# Designing a minibinder against a Capnocytophaga DUF4142 protein

The target is a DUF4142 domain-containing protein from Capnocytophaga, possibly just one domain of it.

Target sequence: MKHIYFIILFLSFGALQAQSLEKLRTAYTTASDSKENAVAFVELMANAPTTDVVLSAYKGASKMILAKFGGNRIALLKEGKPLLENALKQQPQNAELHLIRLSVQEHLPKVVPYRNDITDDKDFILAHYAQQTRELQKYIAGFVKKSKVFNDGEKKKMGL

Starting binder: MSEELRKALVEAQAIFIRELRGQDGSVDEEVLEEIFERAEETVSELDEEEIEEVFDYAEELANQ

Predicted complex (target, then binder):
């Protein structure tokens, strides 16, 4: 009887954890818009497994985005940057990771010395966008449309 | 901007660069946050060319 409740609990947790890169991407789209959204995204990422390269990158990004809004800003940046950079070292050809780093660097205050990769990440996205899945293209397009880093000609090249 | 203020900003940025590289010293966290706030206020008054120059000098200093 009690081990059946354990099995049901584990299956329920497993289903929640198998959710939902789409849900995560949706939350990330607005994570930098307010302190409330940034805090919510940090909480969403708090239990993300560090063995998944993409989830580790989002965890790093969550900390660096929260740093925009004060508090322990230096500590958050020191925790977050290695997670994102290590993810890119592990998967240097992953367009989603380049998008994450571009979005972080574009939105950090200018005083933060983490802004030197914007051009490289933009160039990677421009070069590899057509080869991405339709789902990832829609996600990337959402960021590119709002970005001030991409000019009108670059957006046109992407069909945006 | 005065030479003294520019030098102070370069030194602050070098501290931030070393901290983000994991080359931290024993600078107190409360002191780091105060330096960050003063630097943010100063950077907000600079144009992009001035910021780029400061960051270039700060990176050189951090590499020493």
């Amino acid at each position: 009887m009690k081990h059946i409740y354990f099995i049901i609990l584990f299956l329920s947790f497993g289903a929640l954890q198998a959710q939902s890169l789409e849900k995560l991407r949706t939350a990330y789209t607005t994570a930098s818009d307010s302190k409330e959204n940034a805090v919510a995204f940090v909480e969403l990422m708090a239990n993300a497994p560090t063995t998944d390269v993409v989830l580790s990158a989002y965890k790093g990004a969550s900390k660096m985005i929260l740093a925009k809004f004060g508090g322990n800003r230096i500590a958050l940046l020191k925790e977050g940057k290695p997670l994102l950079e290590n993810a890119l070292k592990q998967q240097p050809q992953n367009a989603e990771l380049h998008l994450i780093r571009l979005s972080v660097q574009e939105h950090l205050p200018k005083v933060v010395p983490y802004r030197n990769d914007i051009t490289d990440d933009k160039d990677f996205i421009l070069a590899h966008y057509a080869q991405q899945t339709r789902e990832l293209q829609k996600y990337i397009a959402g960021f590119v449309k709002k970005s001030k880093v991409f000019n009108d000609g670059e957006k046109k090249k992407m069909g945006l | 901007m005065s030479e003294e203020l520019r030098k102070a900003l370069v030194e602050a940025q070098a501290i931030f660069i070393r901290e983000l590289r994991g080359q931290d010293g024993s600078v107190d966290e409360e002191v780091l946050e105060e330096i960050f706030e003063r630097a943010e206020e100063t950077v907000s008054e600079l144009d992009e060319e001035e910021i780029e120059e400061v960051f270039d000098y700060a990176e050189e200093l951090a590499n020493q």

The target's site combines helical residues R73, I74, A75, L77, K78 and K81 with loop residues G71, N72, P109 to P113, R115 and N116. The three-helix binder has 64 residues, so higher numbers always belong to the target.

All structures and binding outcomes here are computed, not measured. Each design mutates the best binder so far, called the parent.

## F16->L and F36->Y

How do F16->L in helix 1 and F36->Y in helix 2 fare?

Prediction: The design outperforms the start in silico and becomes the parent. L16 keeps P113 but releases I74. Y36 preserves phenylalanine's contacts with R73, I74, V111 and V112, adding a hydroxyl that may suit this partly polar patch. R73's salt bridge shifts from E40 to E37. Neither mutation can take sole credit.

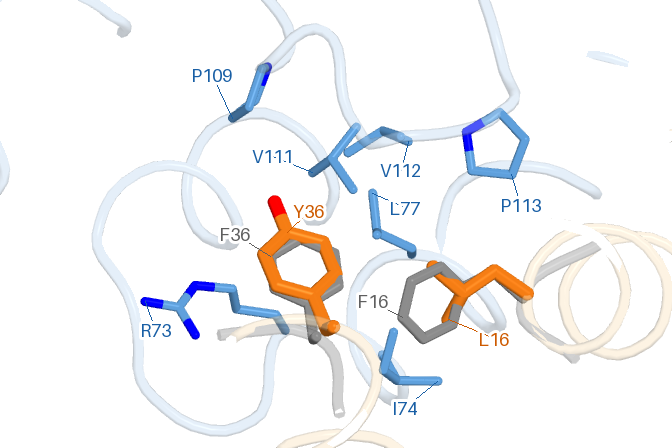
F36->Y and F16->L near target I74, V111 and P113, with old side chains gray, new ones orange and target residues blue. Here and below, any dashes link polar atoms that lie close in one sampled model; the discussion ignores those that don't recur across predictions.

## L20->K and E29->F

What follows from L20->K in helix 1 with E29->F in helix 2?

Prediction: This pair underperforms badly in silico. L20 lay against L77 and P113, whereas K20 finds no lasting partner, perhaps repelled by nearby target lysines. E29 only grazed A75; F29 meets L77, K78 and P113 in an altered binding pose.

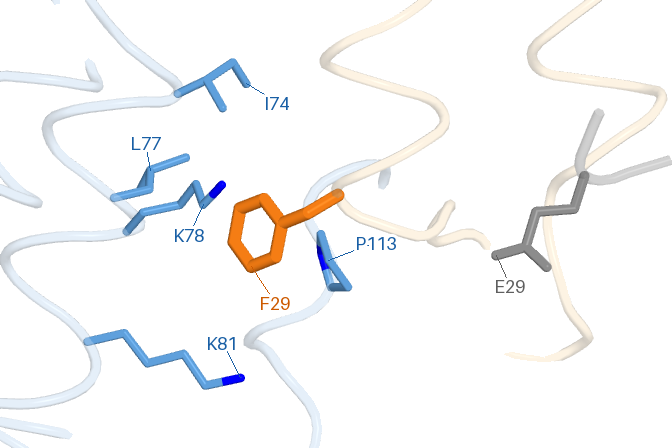
E29->F near target L77, K78 and P113, with the old binder laid onto the new pose.

## I17->T and E19->V

How does helix 1 take I17->T and E19->V?

Prediction: Outperforming the parent in silico, this design replaces it. The smaller T17 retains the P113 contact. V19 trades a salt bridge with K78 for nonpolar contact, plausibly along the lysine's hydrocarbon stem, and E33 now also rests against I74.

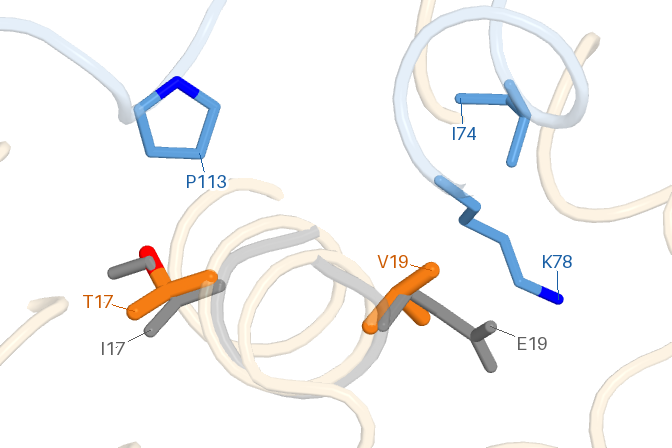
E19->V and I17->T near target I74, K78 and P113.

## L20->K and E48->M

What happens when L20->K accompanies E48->M in helix 3?

Prediction: The design severely underperforms in silico, and its placement on the target is uncertain. In the parent, L20 touches L77 and P113 and hydrogen-bonds through backbone to K81, while E48 forms salt bridges with K110 and R115. Adding positive charge and removing negative charge probably suits this basic site poorly.

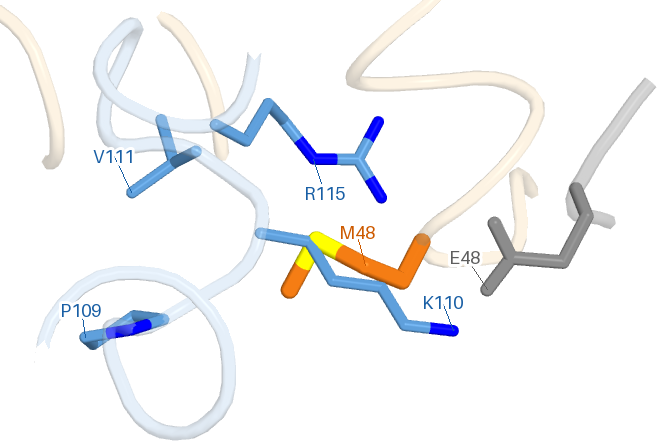
E48->M near target K110 and R115, with the variant laid onto the earlier design's pose.

## E33->D and F55->Y

Where do E33->D in helix 2 and F55->Y in helix 3 leave the binder?

Prediction: It underperforms in silico. The shorter D33 holds I74 but loses the salt bridge and backbone hydrogen bond to R73. F55 lay against V111 and R115; Y55 contacts P113 and R115 and hydrogen-bonds to the K110 and V112 backbone. Those gains may not offset the losses.

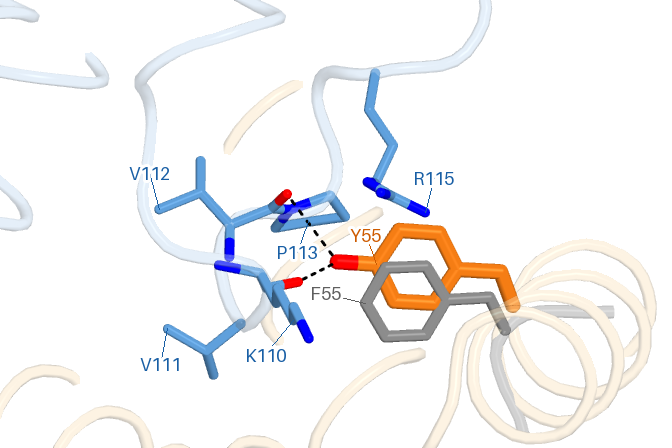
F55->Y near target K110, V112, P113 and R115.

## E48->S and F55->Y

And F55->Y alongside E48->S?

Prediction: In silico, the combination underperforms the parent. Short, neutral S48 gives up the salt bridges to K110 and R115, and Y55 now only brushes P113 and R115. Helix 3's hold on the loop appears looser.

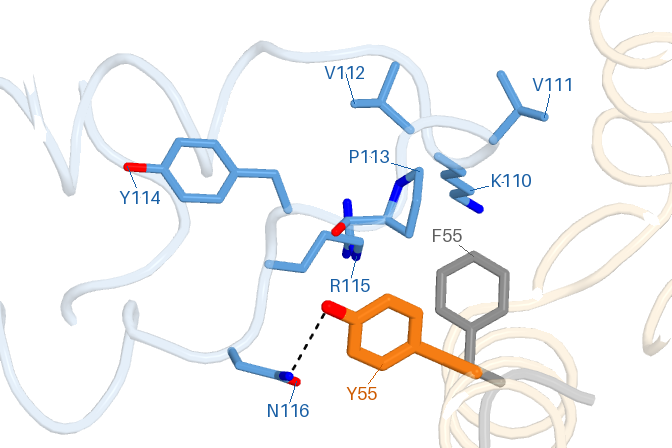
F55->Y near target K110, P113 and R115.

## L20->V and A39->G

What comes of L20->V with A39->G in helix 2?

Prediction: The result underperforms by a wide margin in silico. V20 keeps P113 but loses L77 and K81, suggesting that leucine's length matters. G39, like alanine, only skims V111 and may destabilize its helix. V43 also loses V111.

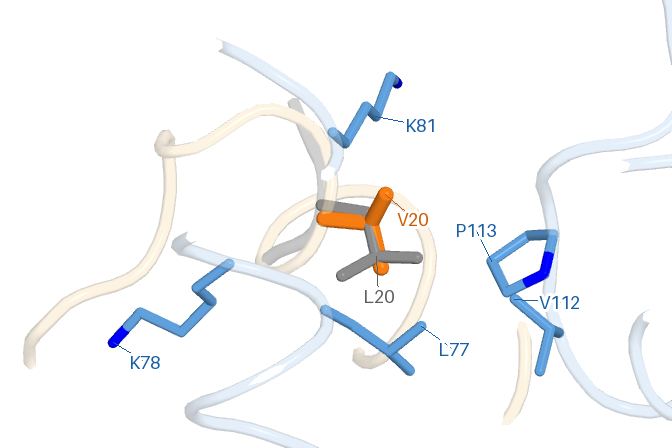
L20->V near target L77, K81 and P113.

## E40->A and F55->M

How do E40->A in helix 2 and F55->M compare with the parent?

Prediction: They roughly match it in silico and are not kept. A40 still touches V111, so the carboxylate seems dispensable. Flexible, nonpolar M55 keeps V111 but releases R115.

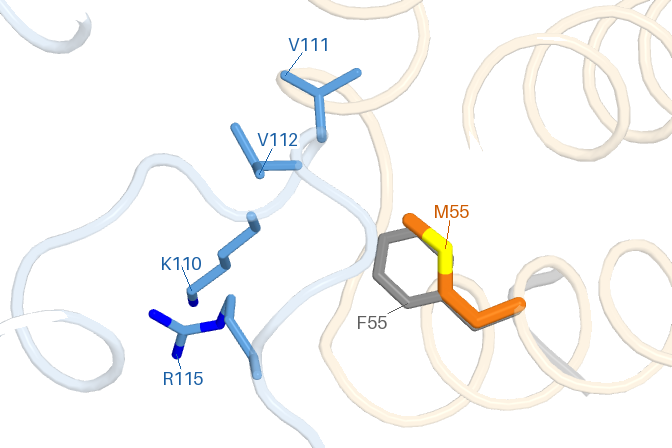
F55->M near target V111 and R115.

## E33->N and I51->V

What is the effect of E33->N with I51->V in helix 3?

Prediction: The design about ties in silico, so the parent stays. N33 loses the R73 salt bridge but keeps the hydrogen bonds to the R73 and I74 backbone and adds one to N72. Charge here thus seems replaceable. The smaller V51 loosens its contact with K110, while L46 gains a backbone hydrogen bond to that lysine.

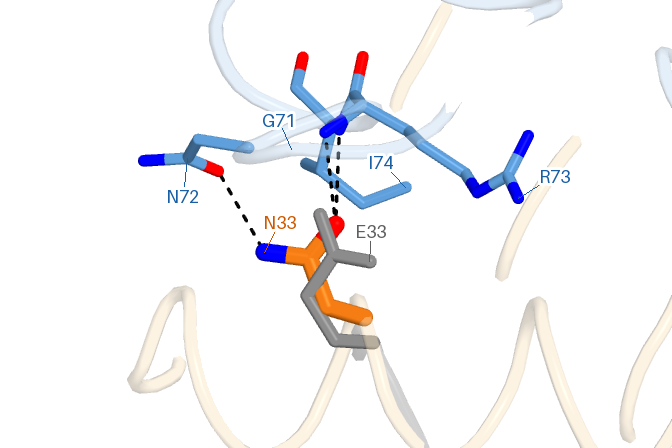
E33->N near target N72, R73 and I74.

## E40->P and I51->Q

How does the binder respond to E40->P and I51->Q?

Prediction: It underperforms sharply in silico. P40 still touches V111, but proline lacks the amide hydrogen a helix needs and may distort helix 2. Along that helix, E33 loses its R73 salt bridge, Y36 loses I74 and V43 loses K110. Polar Q51 scarcely reaches K110, where isoleucine rested.

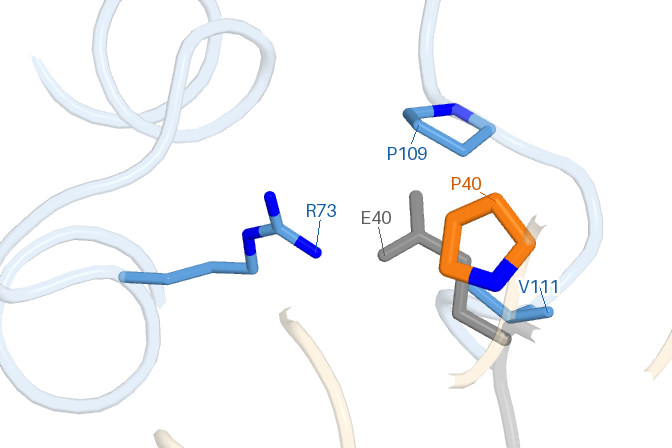
E40->P near target R73, P109 and V111.

## E33->D and A39->H

What about E33->D together with A39->H?

Prediction: Heavy underperformance follows in silico. D33 keeps the R73 and I74 backbone hydrogen bonds but loses the salt bridge. Bulkier H39 presses on V111, which alanine only grazed, and may push the loop away: V43 loses K110, and E48 and F55 lose R115.

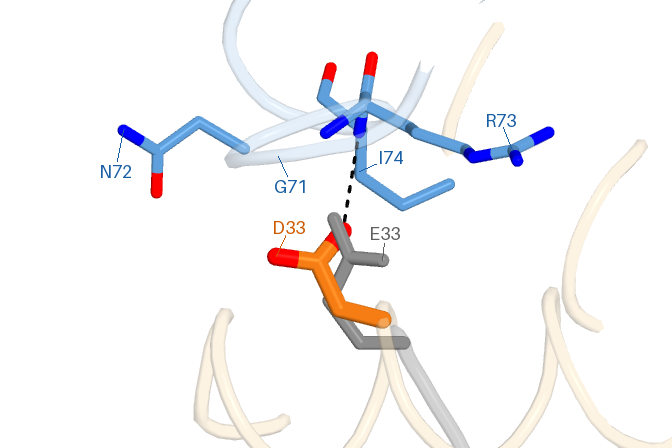
E33->D near target N72, R73 and I74.

## Y36->I and E48->D

How does the pairing of Y36->I and E48->D turn out?

Prediction: It greatly underperforms in silico. The tyrosine ring spanned R73, I74, V111 and V112, but I36 reaches only I74. The shorter D48 retains its salt bridge to K110 and loses R115. Elsewhere, T17 releases P113 and E37 releases R73.

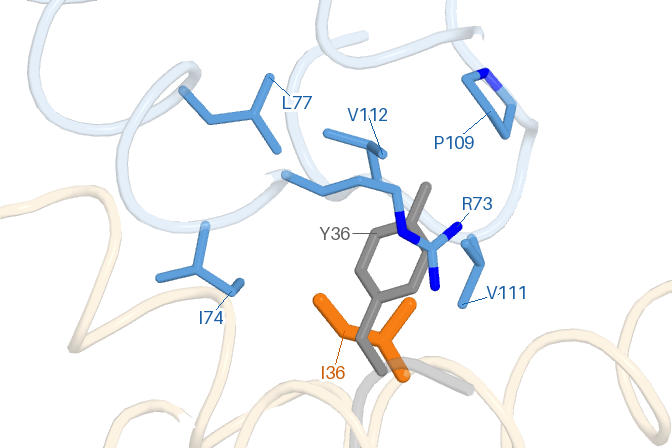
Y36->I near target R73, I74, V111 and V112.

## E37->A and I51->L

What do E37->A in helix 2 and I51->L do?

Prediction: Performance in silico is essentially level, and the parent remains. A37 gives up the R73 salt bridge, which therefore seems optional. L51 lies against K110 as isoleucine did, a conservative hydrophobic exchange.

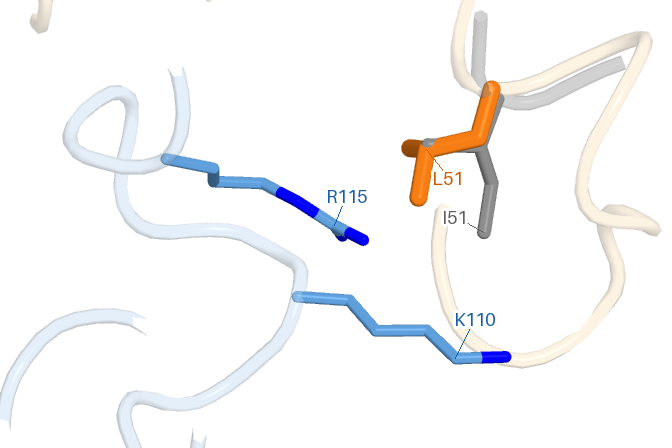
I51->L near target K110 and R115.

## Q13->L and F55->H

Where does Q13->L in helix 1 with F55->H lead?

Prediction: This design outperforms in silico and is the new parent. L13 exchanges a hydrogen bond to the V111 backbone for hydrophobic contact with that valine. H55 leaves V111, keeps R115, adds P113 and hydrogen-bonds to the K110 backbone. L20 gains K78, and E59 hydrogen-bonds to N116. Y55 also bonded to K110 in a poorer design, so histidine's smaller ring or the accompanying L13 may matter.

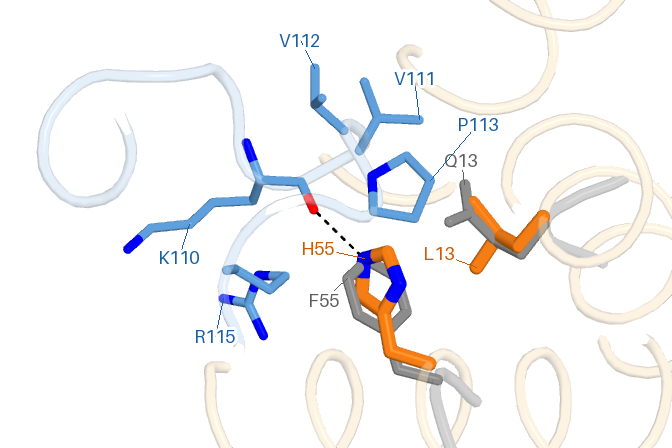
F55->H and Q13->L near target K110, V111, P113 and R115.

## Y36->I and H55->L

How does Y36->I fare beside H55->L?

Prediction: The pair falls far behind, underperforming in silico. I36 again touches only I74. L55, lacking a polar ring, loses the hydrogen bond along with P113 and R115, and merely grazes K110. R73 gains a salt bridge with E40 but loses those with E33 and E37.

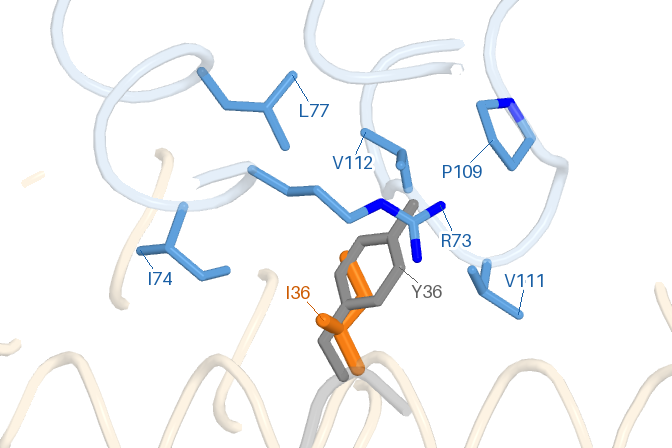
Y36->I near target R73, I74, V111 and V112.

## L13->Q and E33->K

What results from L13->Q and E33->K?

Prediction: In silico, the design underperforms steeply. Q13 regains its hydrogen bond to the V111 backbone, but K33 loses glutamate's hold on R73 and I74. Since earlier parents carried Q13, the charge reversal is the likelier cause: lysine cannot accept backbone hydrogen bonds and should repel R73.

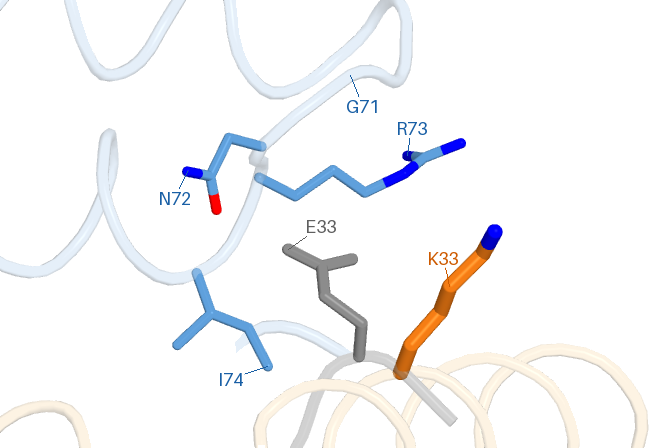
E33->K near target N72, R73 and I74.

## What this target wants

The best design carries Q13->L, F16->L, I17->T, E19->V, F36->Y and F55->H. It far outperforms the start in silico, with a confidently predicted interface.

Final binder: MSEELRKALVEALAILTRVLRGQDGSVDEEVLEEIYERAEETVSELDEEEIEEVHDYAEELANQ

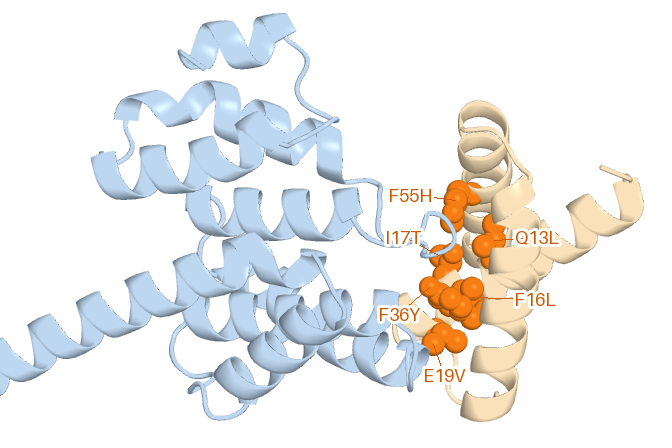
The final complex, with the target pale blue, the binder pale orange and side chains that differ from the start as orange spheres.

The predictions favor nonpolar contact with the target's hydrophobic residues, surrounded by acidic partners for its lysines and arginines. Because mutations came in pairs, individual preferences are inferences.

On the binder, L20 appears important for reaching both L77 and P113, and an aromatic ring at 36 for spanning I74, V111 and V112. L13, L16, T17 and V19 add contact with V111, P113 and K78. Position 33 favors a hydrogen-bond acceptor for the R73 and I74 backbone, either glutamate or asparagine. Facing the loop, the predictions favor glutamate at 48, an aliphatic residue at 51 and histidine at 55. Positions 37 and 40 tolerate alanine.

The predictions disfavor designs with lysine at 20 or 33, valine at 20, aspartate at 33, isoleucine at 36, replacements for E48, glutamine at 51, or tyrosine or leucine at 55. Glycine or histidine at 39 and proline at 40 also look best avoided.